Side-chain swaps in a nanobody designed against a GNAT family acetyltransferase

The target is a GNAT family acetyltransferase from Eubacteriales, possibly a single domain of it: MVKREDLYGIAYYKKAVYYGSTKPDLRFRIAWNKKDDTLEAAVWKEPYCYDVTPEEEIERKVFSANDEGLCQITDWINEKAN

The starting nanobody, numbered sequentially along its chain, is: QVQLVESGGGSVQPGESLRLSCQASGRASSLKYRAWYRQAPGKQRELVARISSSDVTLYGDSAWGRFTISRDNTRNTVYLQMTSLNVEDTAVYYCNGIIYSDDDGHYEEDYWGRGTQVTVSS

All structures and binding changes described here are computed predictions, not experimental observations.

The first round swaps Y to W at position 33 in CDR1, and D to N at 55 and Y to V at 59 in CDR2. Y33 hydrogen-bonds to target E5 and D6, D55 forms a salt bridge with target K23, and Y59 pairs backbones with target Y19. The predicted outcome is a large loss of binding. No reliable pose emerges, and the swaps' effects cannot be separated.

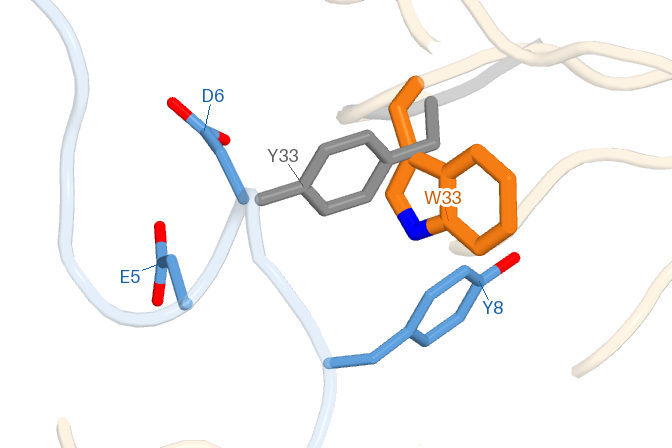
Y to W at position 33, overlaid on the earlier pose near target E5, D6 and Y8, with the old side chain gray, the new orange and the target blue. These views use one predicted model apiece and draw its polar contacts as dashes; the text goes by what most predictions agree on, which may be fewer bonds.

The second round swaps only Y to H at position 33, replacing the ring that lies against target D6. In the model, this renders the binder less sticky. Its placement is uncertain, but the shorter histidine may be unable to reproduce tyrosine's hydrogen bonds.

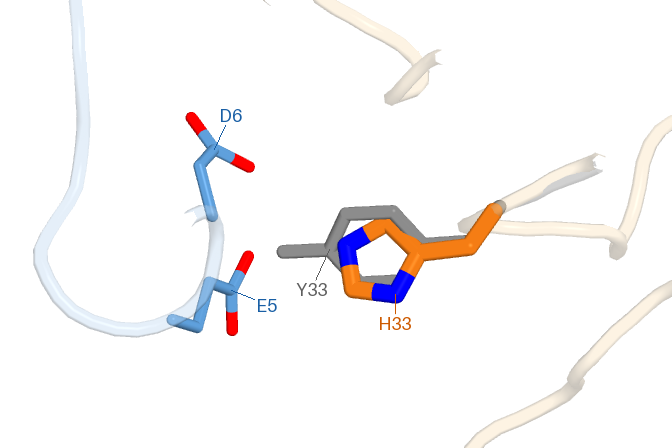
Y to H at position 33, with target E5 and D6.

The third round tries S to H at position 52, where the CDR2 serine just brushes target D6. Modelled binding drops sharply. With no dependable pose, one can only suspect that a ring is too bulky here.

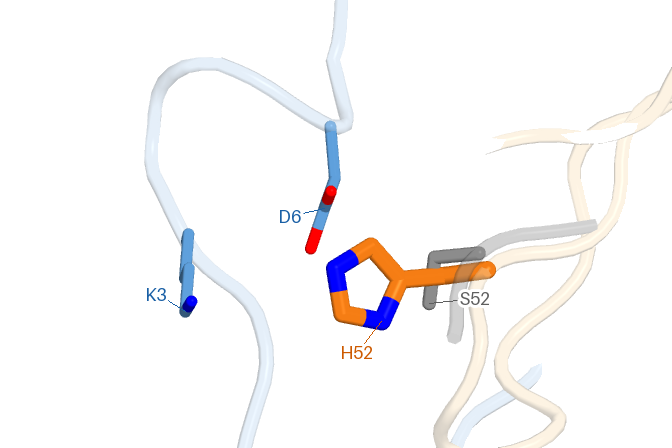
S to H at position 52, overlaid on the earlier pose near target K3 and D6.

The fourth round swaps D to G at position 55, removing the partner of target K23. Predicted affinity falls far below that of the running best. The docking is unresolved, though glycine plausibly both forfeits the charge pair and loosens the loop.

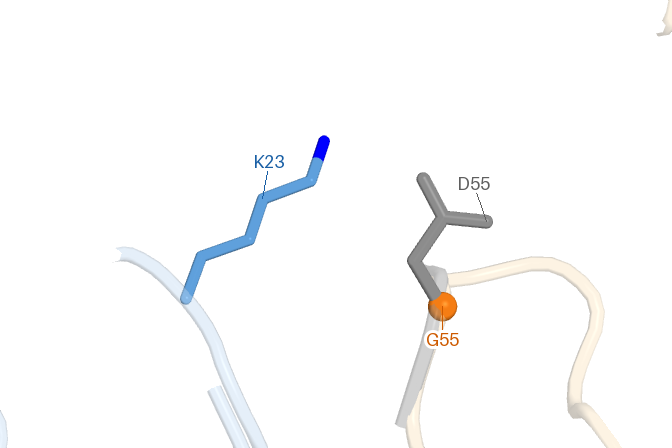
D to G at position 55, with target K23.

The fifth round combines Y to H at position 33, D to E at 55 and Y to F at 100. Y33 and D55 engage target E5, D6 and K23, while Y100 in CDR3 grazes target E5. The computed outcome is a loss of binding. No pose is trustworthy, and the histidine, already unfavorable alone, could account for the decline.

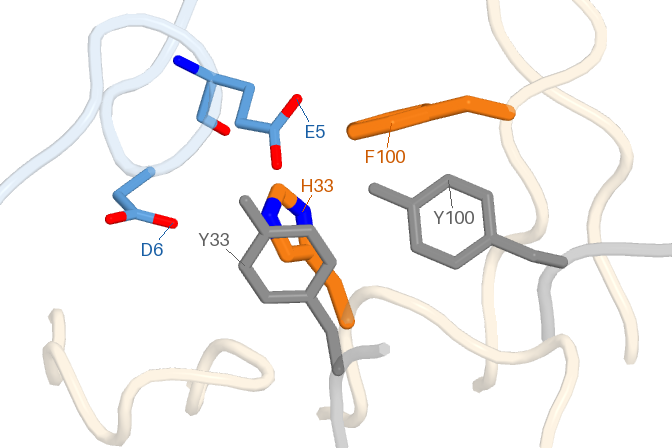
Y to H at position 33 and Y to F at 100, with target E5 and D6.

The sixth round swaps V to I at position 56, T to E at 57 and L to I at 58. In this CDR2 stretch, V56 rests on target V2 and D6, T57 hydrogen-bonds to target S21, and L58 lies against target Y8 and F28. The swaps leave the binder much less sticky in the model. Reshaping a close-fitting stretch may be responsible, but no settled pose confirms this.

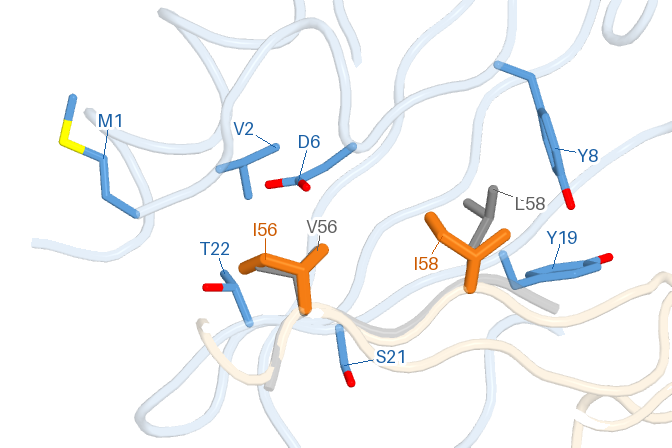
L to I at position 58 and V to I at 56, with target residues including V2, D6 and Y8.

The seventh round tries S to F at position 52 and V to R at 56, both beside target D6, with V56 also touching target V2. Predicted binding drops steeply, and the complex has no convincing arrangement. Both replacements are larger, which suggests crowding.

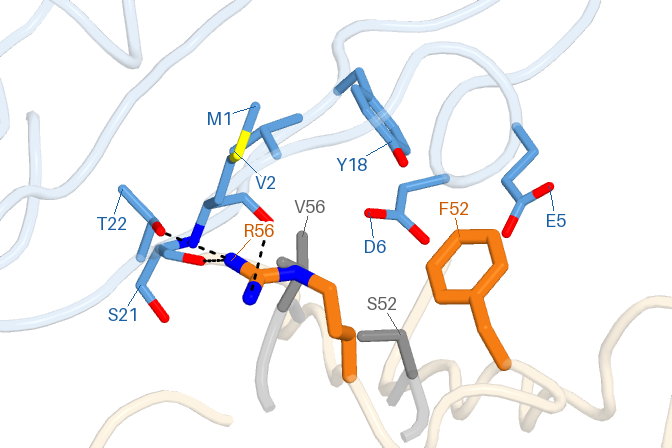
V to R at position 56 and S to F at 52, with target residues including V2 and D6.

The eighth round swaps Y to H at position 33, S to N at 54 and T to E at 57. Y33 binds target E5 and D6, S54 in CDR2 skims target K23, and T57 pairs with target S21. For this variant, predicted affinity rises, and it becomes the running best. H33 keeps a hydrogen bond to the target's E5 backbone, E57 keeps the S21 pairing, and N54 and S52 now hydrogen-bond to target D6. Since H33 and E57 each appeared in weaker variants, context evidently matters, and the new donors may compensate for the lost tyrosine.

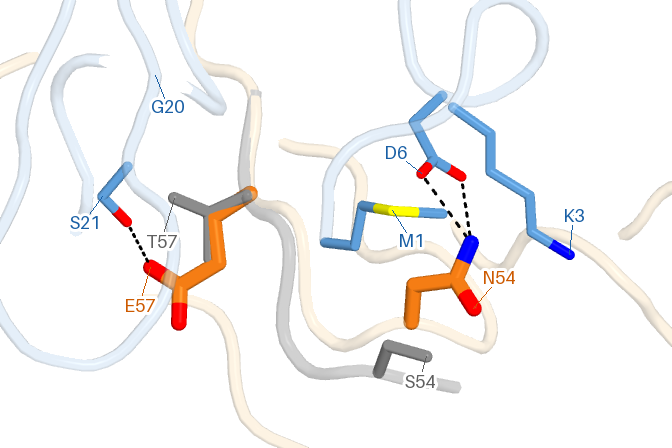
T to E at position 57 and S to N at 54, with target residues including D6 and S21.

The ninth round swaps K to Y at position 32 in CDR1, Y to F at 100 and G to K at 105 in CDR3. In the running best, K32 and G105 have no stable target contacts, and Y100 only grazes target E5. The outcome is a predicted gain in binding, and all three swaps are kept. Y32 and F100 lie against target E5, Y32 hydrogen-bonds to target D6, and K105 finds no steady partner. The rings probably help by covering E5's side chain, although no swap is isolated.

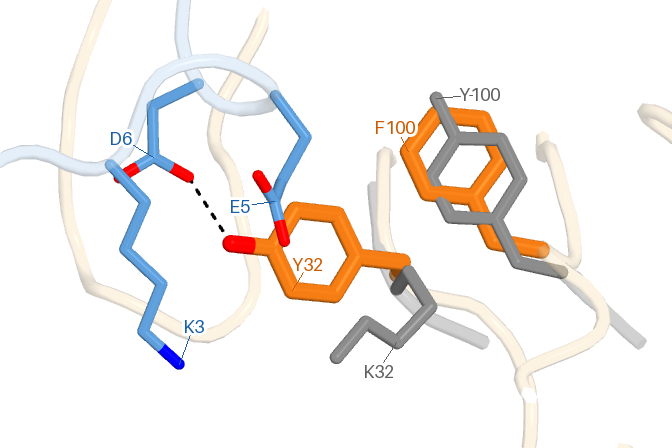
K to Y at position 32 and Y to F at 100, with target K3, E5 and D6.

The tenth round swaps Y to F at position 32, D to Y at 55 and Y to R at 59, residues that contact target E5 and D6, K23, and Y19 respectively. The model finds the binder far less sticky and cannot place it with confidence. Losing both the Y32 hydroxyl and the D55 charge is a plausible cause.

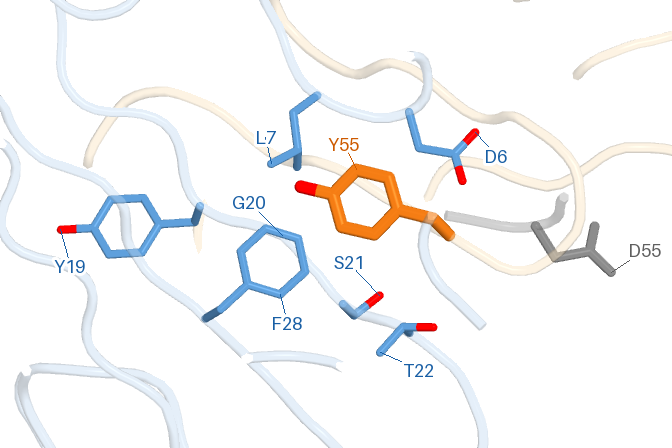
D to Y at position 55, overlaid on the earlier pose near target residues including S21, T22 and F28.

The eleventh round tries H to N at position 33, which hydrogen-bonds to the target's E5 backbone, and D to G at 103, a CDR3 residue without lasting contacts. Computed binding drops heavily. N33 scarcely reaches E5, and framework Y37 loses its hydrogen bond to target Y8. Asparagine may fill the site poorly, though glycine could also loosen CDR3.

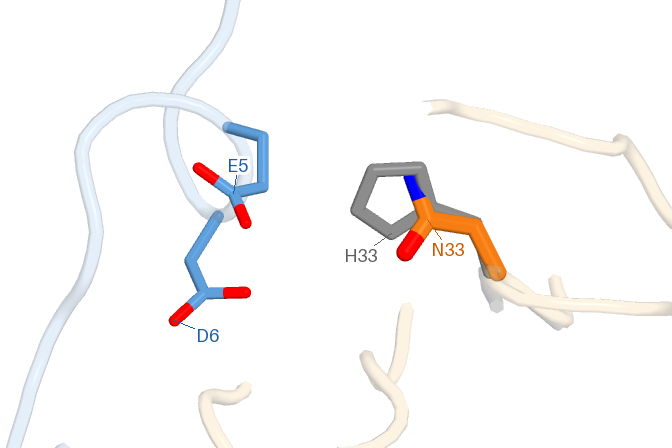
H to N at position 33, with target E5 and D6.

The twelfth round swaps S to N at position 30, a CDR1 site with no steady hold on the target. Predicted affinity stays about level, and the running best stands. N30 is equally unengaged, which probably explains the indifference.

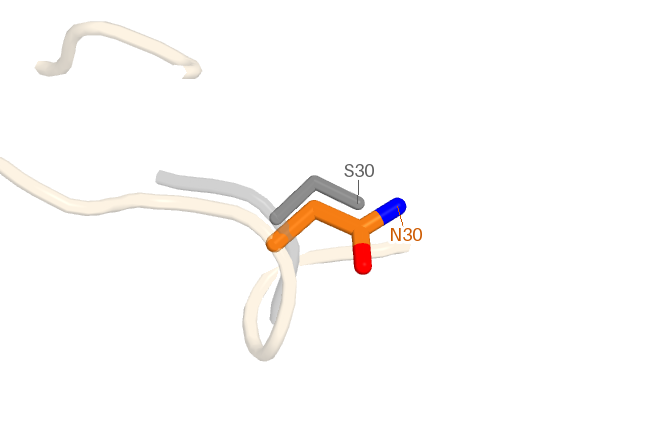
S to N at position 30, with no target residue close enough to draw.

The thirteenth round swaps Y to W at position 32 and R to L at 50. Y32 engages target E5 and D6, while R50 in CDR2 hydrogen-bonds to the target's D6 backbone and lies against its Y8. The outcome is a large predicted loss of binding. W32 still covers E5 and L50 still touches Y8, but neither hydrogen-bonds to the target, suggesting that packing alone is insufficient here.

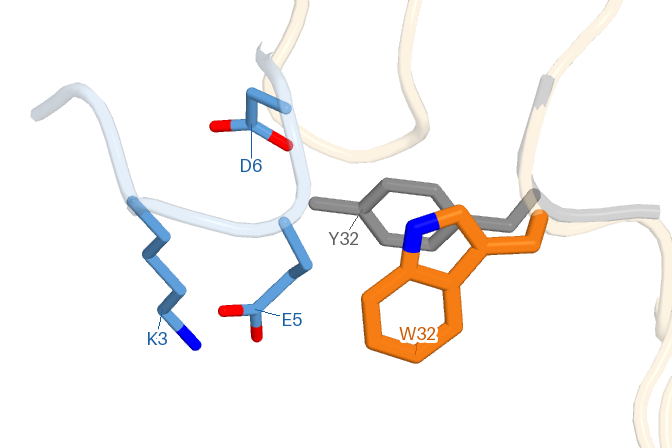
Y to W at position 32, with target K3, E5 and D6.

The fourteenth round swaps only R to N at position 50, again replacing the contact with target D6 and Y8. This renders the binder stickier in the model and is carried forward. N50 both packs against and hydrogen-bonds to target Y8. Binder Y37 shifts its hydrogen bond from target Y8 to Y12, which framework L47 now touches too. A compact polar residue seems to let this face settle more favorably.

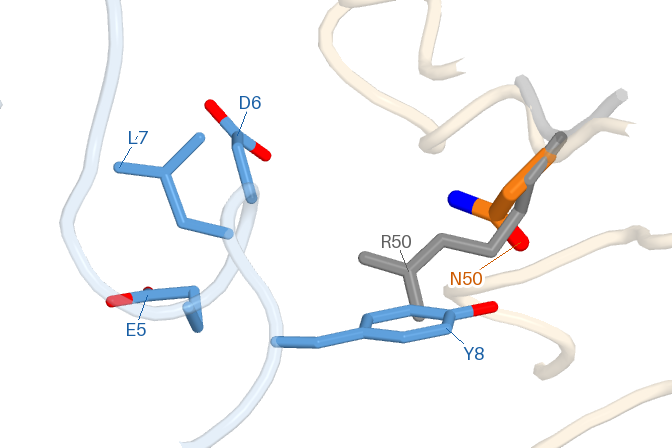
R to N at position 50, with target E5, D6, L7 and Y8.

The fifteenth round tries Y to L at position 32, D to E at 55 and Y to T at 59, whose partners are target E5 and D6, K23, and Y19 respectively. Modelled binding drops markedly. E55 keeps the salt bridge and T59 the backbone pairing, but L32 disengages, and H33 and S52 lose their hydrogen bonds to target E5 and D6. This points toward position 32 without proving it.

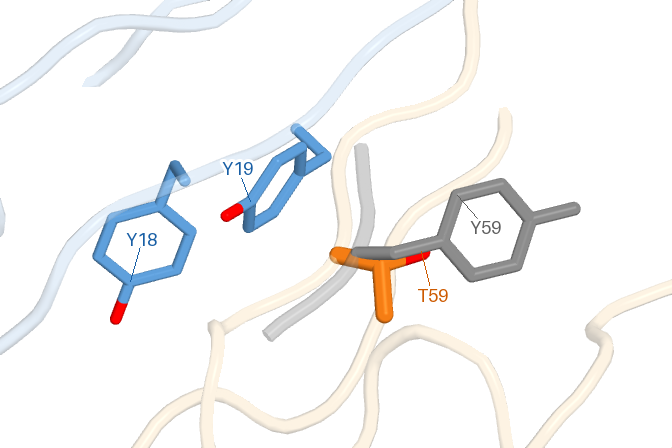
Y to T at position 59, with target Y18 and Y19.

The sixteenth round swaps S to K at position 53 in CDR2 and S to L at 101 in CDR3, neither in steady contact with the target. Predicted affinity relative to the running best rises, and both swaps are retained. Neither new residue gains a stable partner, and N54 loses a hydrogen bond to target M1, so the contacts do not explain the gain.

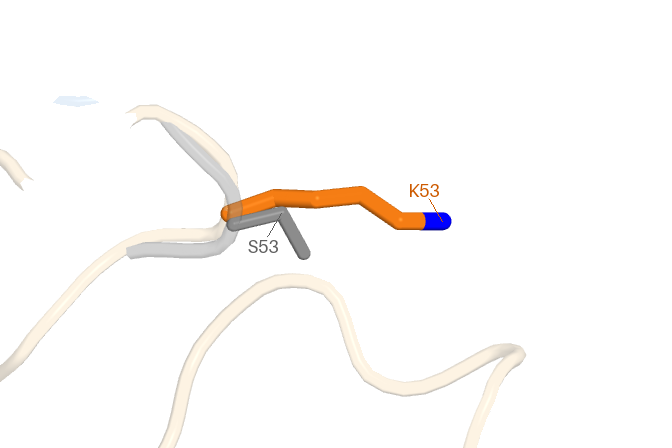
S to K at position 53, with no target residue close enough to draw.

The seventeenth round swaps H to T at position 33 and V to I at 56. H33 contacts target E5, D6 and Y8, and V56 sits against target V2, D6 and F28. The computed outcome is a large loss of binding, with no credible pose. Either the missing ring or the added bulk at 56 could be responsible.

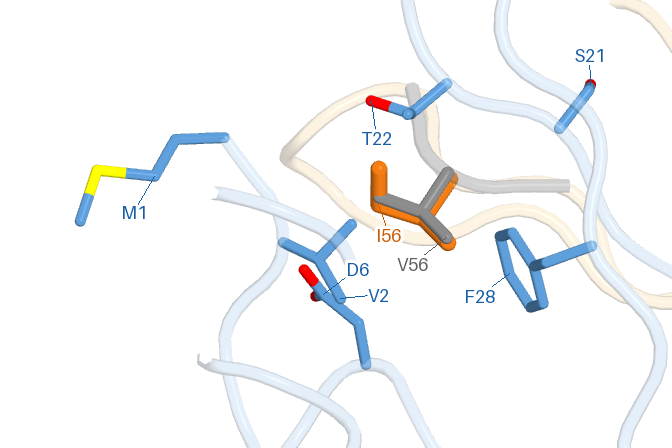
V to I at position 56, with target residues including V2, D6 and F28.

The best design overall comes from the sixteenth round, with a confidently modelled interface and far stronger predicted binding than the start: QVQLVESGGGSVQPGESLRLSCQASGRASSLYHRAWYRQAPGKQRELVANISKNDVELYGDSAWGRFTISRDNTRNTVYLQMTSLNVEDTAVYYCNGIIFLDDDKHYEEDYWGRGTQVTVSS

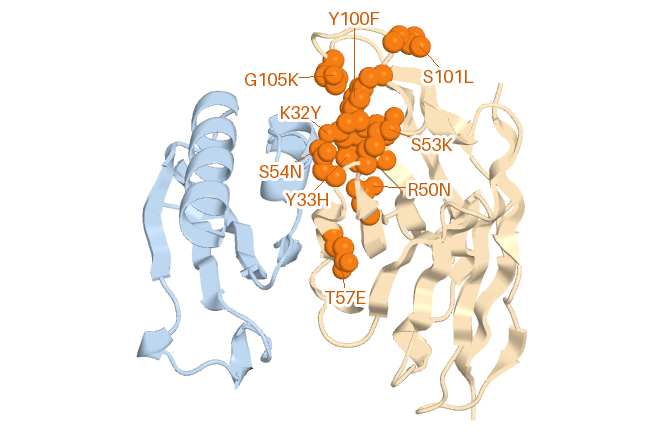
The final complex, with the target pale blue, the binder pale orange and side chains that differ from the start as orange spheres.

The predictions favor a binder that surrounds the target's acidic E5 and D6 with rings and hydrogen-bond donors. Binder Y32, H33, S52 and N54 supply the donors, F100 covers E5, and K105 forms a salt bridge with E5 in the final model. The target's aromatic patch of Y8, Y12, Y18 and F28 suits a small polar N50, a hydrogen-bonding Y37, and leucines at 47 and 58. Binder E57, Y59 and D61 pair backbones with target S21, Y19 and V17, while W64 lies against target Y19, R27 and C49. Target K23 appears to want an acid at binder position 55, and V56 fits against target V2, D6 and F28.

The predictions disfavor a ring at position 52, glycine at 55, and histidine at 33 as a lone change to the starting design. Replacing Y32, removing the ring at 33, enlarging V56 and replacing Y59 also accompany predicted losses, but only alongside other swaps, so those cautions are less certain.